Redesigning a minibinder against a Lactobacillaceae GNAT family acetyltransferase

The surface covered by this 78-residue minibinder comprised a helix of a GNAT family acetyltransferase from Lactobacillaceae, the loop after it, the enzyme's N-terminal strand and its C-terminal end. All structures and binding outcomes here were computed, not measured.

Target sequence: MTVTIRPLQETDIPPLWQIAYGQAHEEWQNWNGPYFHDKPMTEEEMRAWAGDHFKNGIFVNGQPVGAVFAYYEDGQMKRWLDIGIVIYADDEWGQGIGTTALRLWLTKVFSMTDLPHIGLTTWSGNQRMMRSAEKLGMQKEAQVRQVRYWQNRYWDSVKYGILREEWEHQQ

Starting binder sequence: DLTQEEMALEVARSRKFLREKTGGAAAPPEANPEDRERIDAYYSRMIRAADAIDVAALRRAQRDFMDFLRDRFGIVED

Here is the predicted structure of the unmutated complex.
């Protein structure tokens, strides 16, 4: 099994959109939980989202299964960058694809920027993501209690991060 | 042969080399905006080579980067 990432091209969007929204897709939405918006993205909205240099597709044996992305937590100040991931075929997550894709993405993001810190934000109901962050050597930096709402209850926002120096020592 | 991850690590090492030669900065203090743009362009070229899993293109970009650093700033490997 070969996991790769690369920038999304326009020809990647129809098959990726079909996997995300074309059939039973609730599992990946539940893992996003309080970050999931009830409105499905249209194919054209996904194409627009994907046109950013901070978006890469995740490919398993050449087939698109999800995406990794980055965004500035501080907006236009551009000093504080978080990474994220979505895997639309949830049965793929249990085989370490998510951790592998995030490792590739973390390496690429450190190679694309000079920033000293890369973060990852998740929520207390997503144990898969928390374990992946820990496997990548990221430290839990914040747990903001009861600020996320999902399935009629409150959950915590959980932030992980890794410093460039820490990441370099792991290499 | 290099894996995709190993190629991305090579790009990170190129950044680390310059950072170490500049005392932690992303560019030499005498670098003008055009120099900084060129440095960024070399990194972008390396990233594209890594995305394509093109080892020859990566090595060419690394050599051209090192030549630029030497010719423009006198920076060389120890």
């Amino acid at each position: 099994m070969t996991v790769t990432i690369r920038p999304l091209q326009e020809t990647d969007i129809p098959p990726l959109w079909q996997i995300a929204y074309g059939q039973a897709h609730e599992e990946w939405q539940n893992w996003n939980g309080p970050y999931f918006h009830d409105k499905p993205m249209t194919e054209e909205e996904m194409r627009a989202w994907a046109g950013d240099h901070f978006k890469n597709g995740i490919f398993v044996n050449g087939q698109p299964v999800g995406a990794v992305f980055a965004y500035y937590e501080d907006g236009q100040m551009k000093r504080w960058l978080d990474i994220g991931i979505v895997i639309y075929a949830d049965d793929e997550w249990g085989q370490g694809i998510g951790t592998t894709a995030l490792r590739l993405w973390l390496t690429k993001v450190f190679s694309m920027t000079d920033l000293p810190h890369i973060g990852l934000t998740t929520w207390s109901g997503n144990q898969r993501m928390m374990r992946s962050a820990e496997k990548l050597g990221m430290q839990k930096e914040a747990q903001v209690r009861q600020v996320r709402y999902w399935q009629n209850r409150y959950w915590d926002s959980v932030k992980y991060g890794i410093l460039r120096e820490e990441w370099e020592h792991q290499q | 042969d290099l894996t995709q991850e190993e190629m991305a690590l090579e790009v990170a090492r190129s950044r680390k080399f310059l950072r170490e030669k500049t005392g932690g900065a992303a560019a030499p203090p005498e670098a003008n905006p055009e120099d900084r743009e060129r440095i960024d362009a070399y990194y972008s070229r390396m990233i594209r080579a890594a995305d394509a899993i093109d080892v020859a293109a990566l090595r060419r970009a690394q050599r051209d980067f090192m030549d630029f650093l030497r010719d423009r700033f006198g920076i060389v490997e120890d």

The binder's first helix ran from the target's I5, past T107 and S111, to D114 and E168, while its second helix met the target's P7, K108, S111 and M112. Each variant was made from, and compared with, the best design so far, called the incumbent. Edits always refer to binder residues.

1. Looking at E5F with R15P, the predicted binding verdict was strongly unfavorable. In the first helix, E5 had rested against the target's R103 and L104, while R15 had hydrogen-bonded to the backbone of target S111 and M112 and formed a salt bridge with D114. The variant could not be placed reliably. Proline lacks arginine's charge and disrupts helices, making it a plausible culprit, although the edits were not separated.

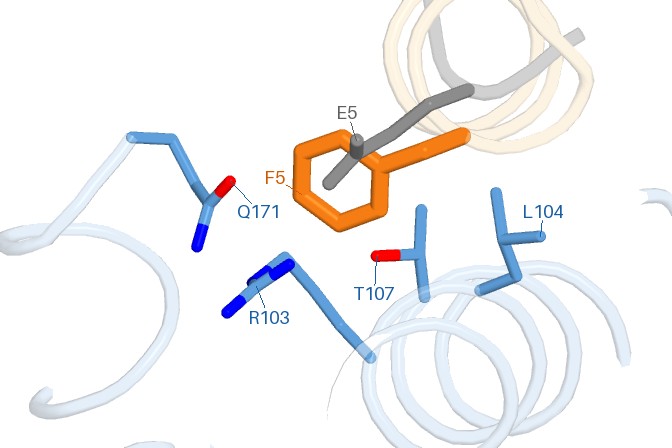
E5F, laid onto the earlier design's pose near target R103, L104 and T107, with the old side chain gray, the new one orange and target residues blue. Only one of the repeated predictions is pictured each time, with dashes for its possible hydrogen bonds; some don't hold up in repeat predictions, and the text doesn't count them.

2. In silico, A12I raised affinity for the target greatly. Midway along the first helix, alanine had touched the target's S111 and W167. Isoleucine kept S111 and exchanged W167 for T107, F110 and E168, and the binder's R15 gained a hydrogen bond to the backbone of target T113. The branched hydrocarbon probably filled space that a methyl group had left empty. This variant became the incumbent.

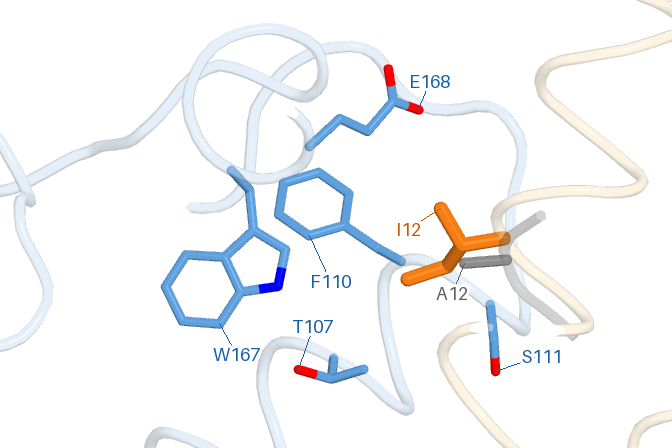
A12I among target T107, F110, S111, W167 and E168.

3. I'd call A26P neutral for predicted binding. Both alanine and proline lay against the target's D114, though the binder's Q4 lost some packing with target I5. Position 26 sat in a loop, where proline's restricted backbone is often easier to accommodate than in a helix. The edit was not kept.

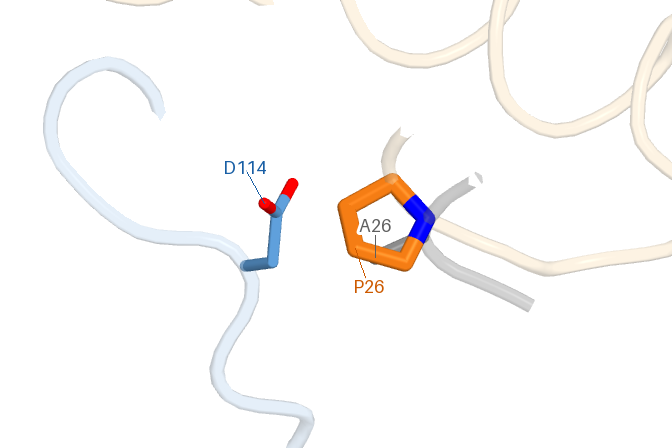
A26P beside target D114.

4. For A8G with A52E, the computed binding verdict was favorable. In the first helix, A8 had leaned on the target's T107, whereas glycine only grazed T107 and S111. Position 52, in the second helix, made no lasting target contact with either side chain. The binder's Q4 shifted its packing from target I5 to T4 and L104, and R15 lost its hydrogen bond to target M112. These changes did not clearly explain the gain or assign it to either edit. Both edits entered the incumbent.

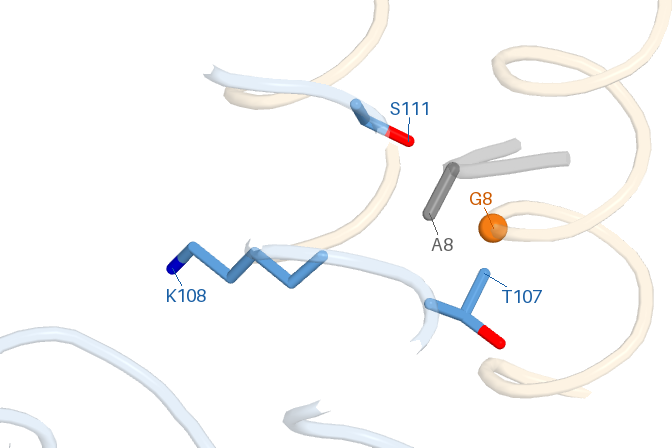
A8G near target T107, K108 and S111.

5. In silico, R15Y lowered affinity sharply. Arginine had hydrogen-bonded to the backbone of the target's S111 and T113 and paired with D114, despite lying near the positive R164. With tyrosine, no dependable binding arrangement emerged. A rigid, neutral ring presumably could not replace a flexible cation at this loop. The incumbent stood.

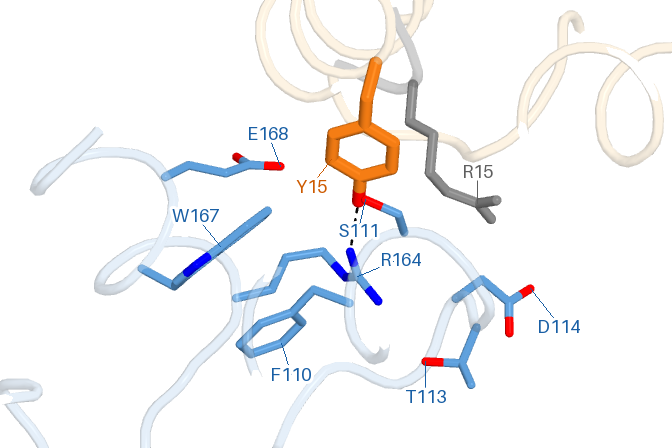
R15Y near target S111, T113, D114 and R164.

6. I'd call I47D a heavy loser for predicted binding. From the second helix, isoleucine had nestled against the target's K108, S111 and M112, and the aspartate variant had no trustworthy placement. Aspartate offers little nonpolar surface and is costly to strip of water, which probably outweighed any attraction to the lysine. I47 stayed.

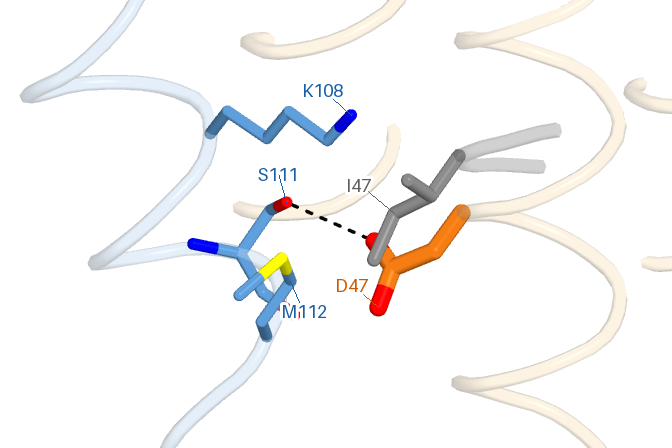
I47D facing target K108, S111 and M112.

7. Looking at the reversion I12A, the modelled binding verdict was strongly unfavorable. Isoleucine's contacts with the target's T107, F110, S111 and E168 dwindled to a faint touch on S111. This mirrored variant 2 and supported the inference that the site needed filling. The incumbent kept I12.

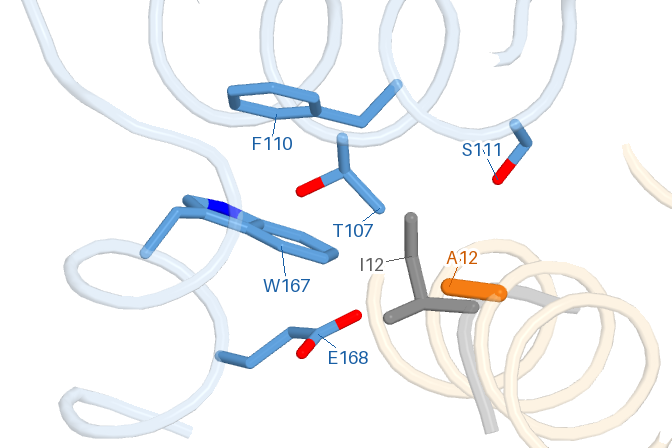
I12A among target T107, F110, S111 and E168.

8. In silico, L9K left affinity about the same. Leucine, in the first helix, had touched the target's T107 and Q171, and lysine retained only Q171. Tolerance of both a charge and a lost contact suggested a partly exposed position that contributed little. The edit was not adopted.

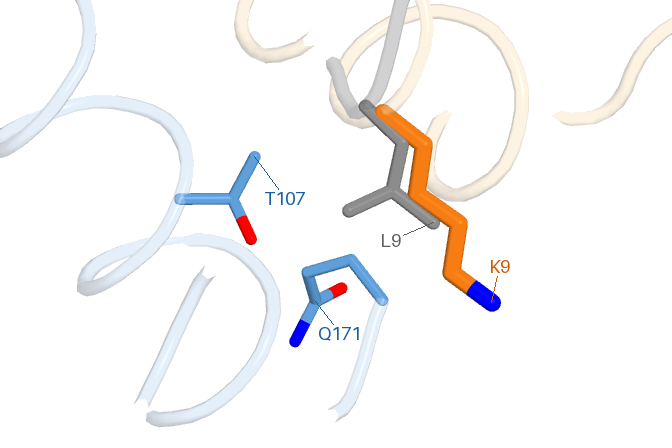
L9K beside target T107 and Q171.

9. I'd call L9F with A26E a loser for predicted binding. Phenylalanine kept leucine's contacts with the target's T107 and Q171 and added W167. In the binder's loop, glutamate brought a negative charge against the target's D114, which alanine had only brushed. Repulsion between the acids could explain the decline, but a cost from the larger ring could not be excluded. Both edits were dropped.

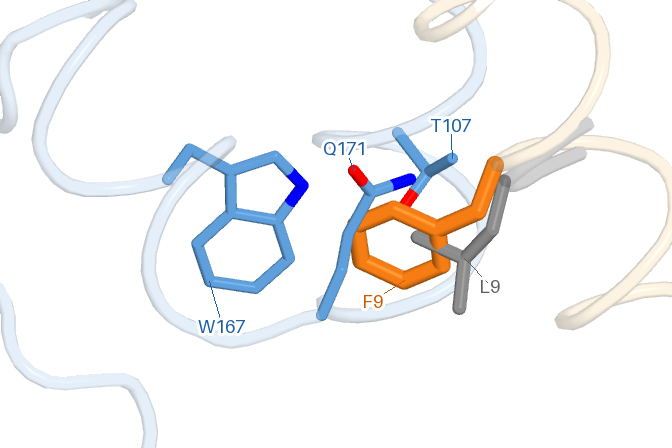
L9F near target T107, W167 and Q171.

10. For R59Q, the predicted binding verdict was unfavorable. Neither side chain at this third-helix position made sustained contact with the target. Elsewhere, the binder's A26 settled against target D114, and D51 lost touch with target P7. The effect was presumably indirect, and the contacts offered no clear cause. R59 was retained.

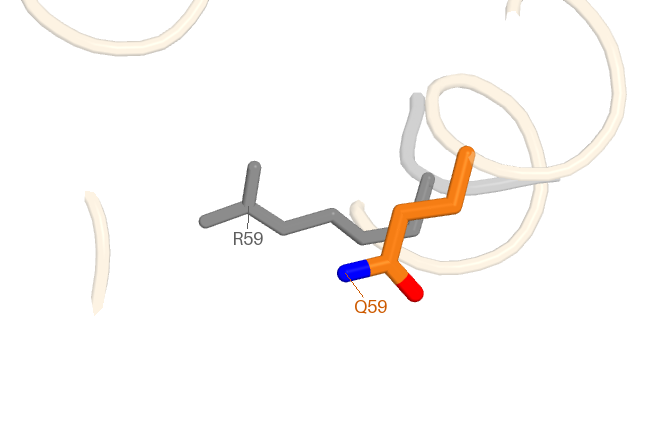
R59Q, with no target residue close enough to be drawn.

11. In silico, Q4N lowered affinity greatly. At the start of the first helix, glutamine had hydrogen-bonded to the backbone of the target's I5 while touching T4 and L104. Asparagine, one methylene shorter, kept the bond and T4 but lost L104. The binder's I47 also lost target K108 and S111, so the shorter reach may have shifted the whole binder. The incumbent was unchanged.

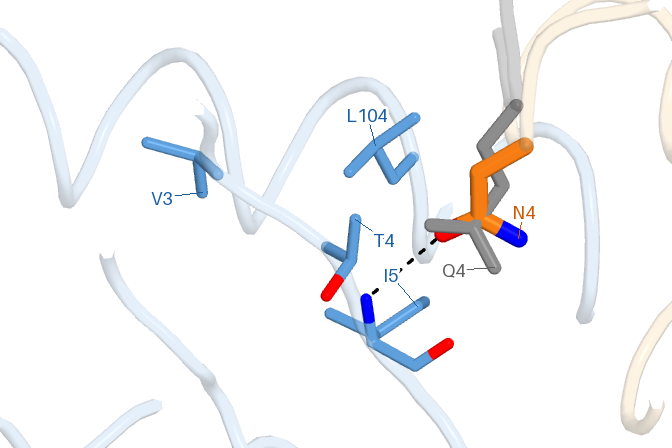
Q4N beside target T4, I5 and L104.

12. I'd call Q4K with R19K a heavy loser for predicted binding. Q4 had gripped the target's strand, and R19, far along the same helix, had formed a salt bridge with target E168. The variant could not be positioned with confidence. Lysine preserved the charge at 19 but replaced the amide at 4, so Q4K seemed the likelier cause, though neither edit was tested alone. Neither was kept.

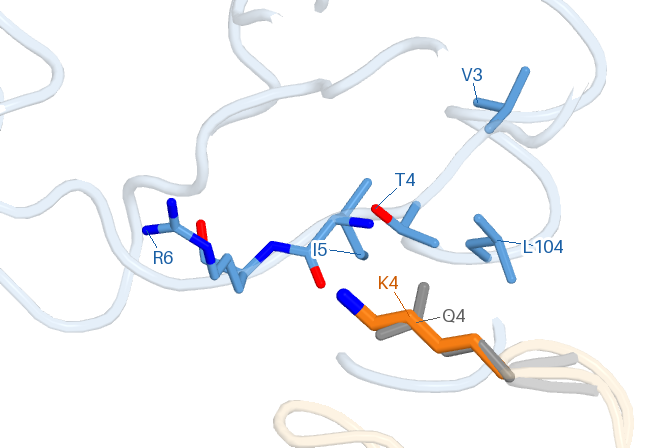
Q4K, laid onto the earlier design's pose near target T4, I5 and L104.

13. Looking at L9M with R15K, the computed binding verdict was neutral. Methionine matched leucine's contacts with the target's T107 and Q171. Lysine lost some packing against target T113 but preserved the backbone hydrogen bonds to S111 and T113 and the salt bridge with D114. Set beside the proline and tyrosine variants, this suggested that position 15 needed a long, positive hydrogen-bond donor. The incumbent remained.

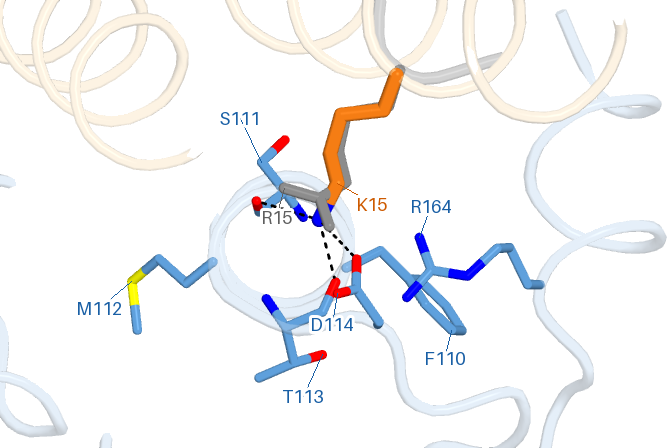
R15K near target S111, T113, D114 and R164.

14. In silico, D51E lowered affinity. Aspartate, in the second helix, had touched the target's P7 and formed a salt bridge with K108. Glutamate kept both and pressed against K108, while the binder's I47 lost its contact with that lysine. The extra methylene may have disturbed the local fit even though the charge was right. D51 stayed.

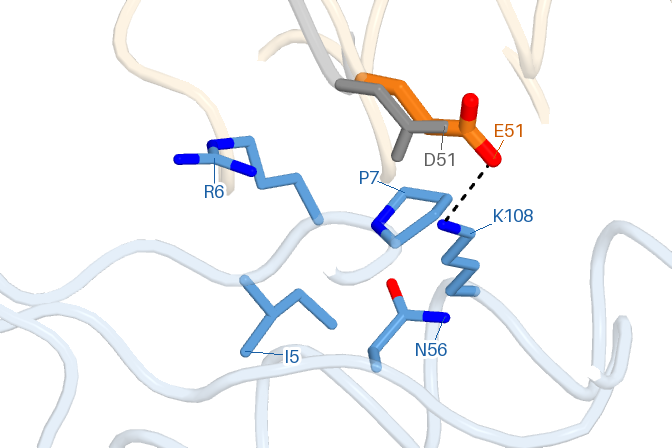
D51E near target P7 and K108.

15. I'd call D51P a heavy loser for predicted binding. The variant yielded no credible complex. Proline removed the carboxylate that had paired with the target's K108 and may also have distorted the end of the binder's second helix. It was discarded.

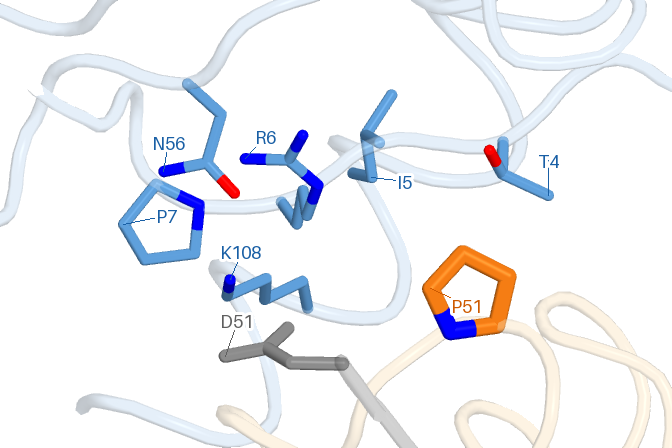
D51P, laid onto the earlier design's pose near target P7 and K108.

16. For G8S with I12A, the predicted binding verdict was strongly unfavorable. Serine, like glycine, only skimmed the target, passing T107, K108 and S111. Alanine at 12 touched target S111 and W167 but gave up T107, F110 and E168. Since I12A alone had caused a large decline in variant 7, it could account for this one, leaving serine's effect uncertain. Neither edit was carried forward.

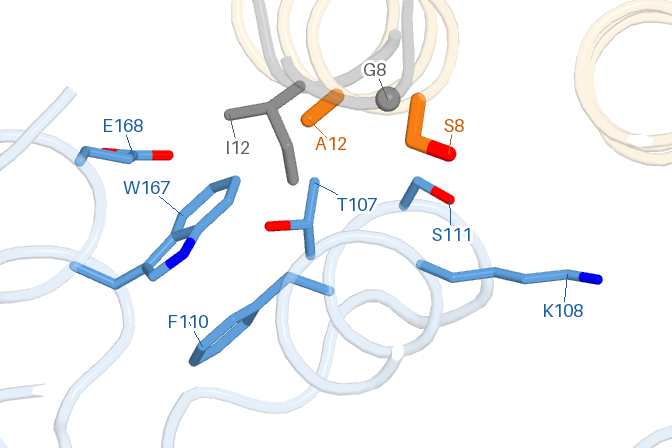
I12A and G8S near target T107, K108, F110, S111 and W167.

17. In silico, G8Y raised affinity. Where glycine had made almost no contact, tyrosine lay against the target's I5, T107 and K108. The binder's I53 also reached target T4, and R19 switched its salt bridge from target E168 to D114. The ring probably filled space between the target's strand and helix, so the gain in variant 4 had not meant that position 8 must be small. This variant became the incumbent.

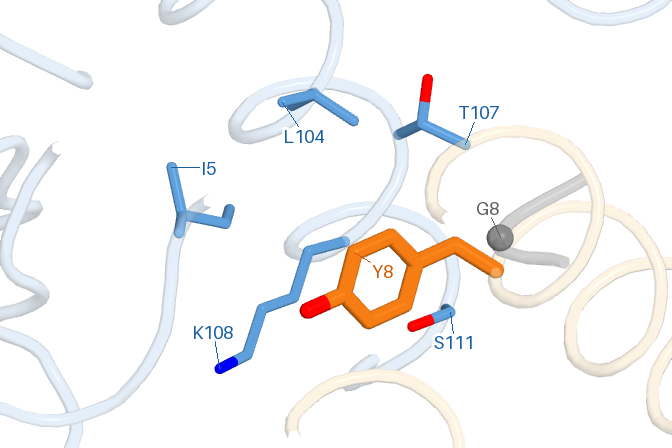
G8Y among target I5, L104, T107 and K108.

18. I'd call E5L neutral for predicted binding. Glutamate had touched the target's R103 and T107. Leucine kept both and added L104, which the binder's Y8 now also reached. The extra nonpolar contact brought no clear benefit, perhaps because this position lay at the rim of the interface. E5 was retained.

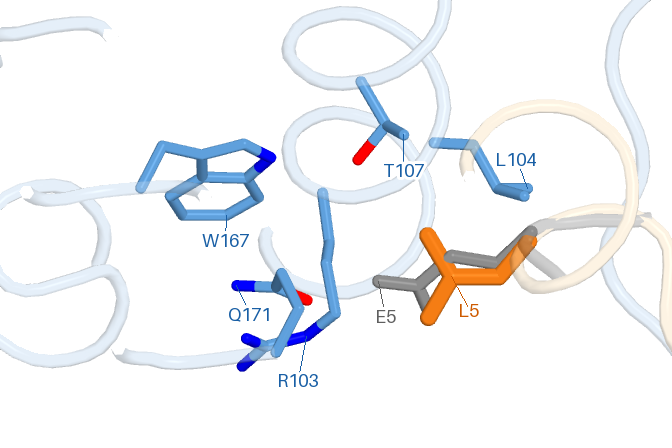
E5L near target R103, L104 and T107.

The best design overall was variant 17, which differed from the start by A8Y, A12I and A52E. It had a confidently modelled interface and was predicted to bind far better than the starting design.

Final binder sequence: DLTQEEMYLEVIRSRKFLREKTGGAAAPPEANPEDRERIDAYYSRMIRAADEIDVAALRRAQRDFMDFLRDRFGIVED

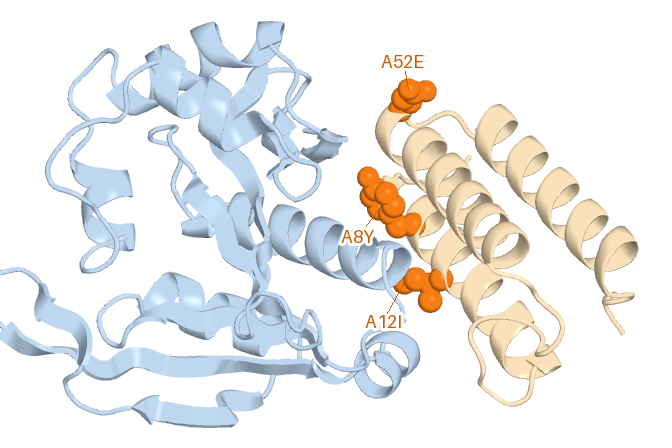
The final complex, with the target pale blue, the binder pale orange and side chains that differ from the start as orange spheres.

Against this target, the predictions favored nonpolar packing around its central helix, flanked by well-fitted polar anchors. The packing came from binder I12 beside target T107, F110 and S111, an aromatic ring at binder position 8 between target I5, T107 and K108, and binder I47 against target S111 and M112. The anchors were binder Q4, long enough to reach both the I5 backbone and L104 of the target, a long cation at binder position 15 for the target's S111 to D114 stretch, and the short acid D51 for target K108. Binder positions 5 and 9 tolerated some substitutions without gain. The predictions argued against shrinking the binder's I12 or Q4, putting an acid at 47, lengthening D51, placing tyrosine at 15, putting proline at a helical anchor or exchanging the distant R59 for glutamine, and, less certainly, against bringing an acid close to the target's D114.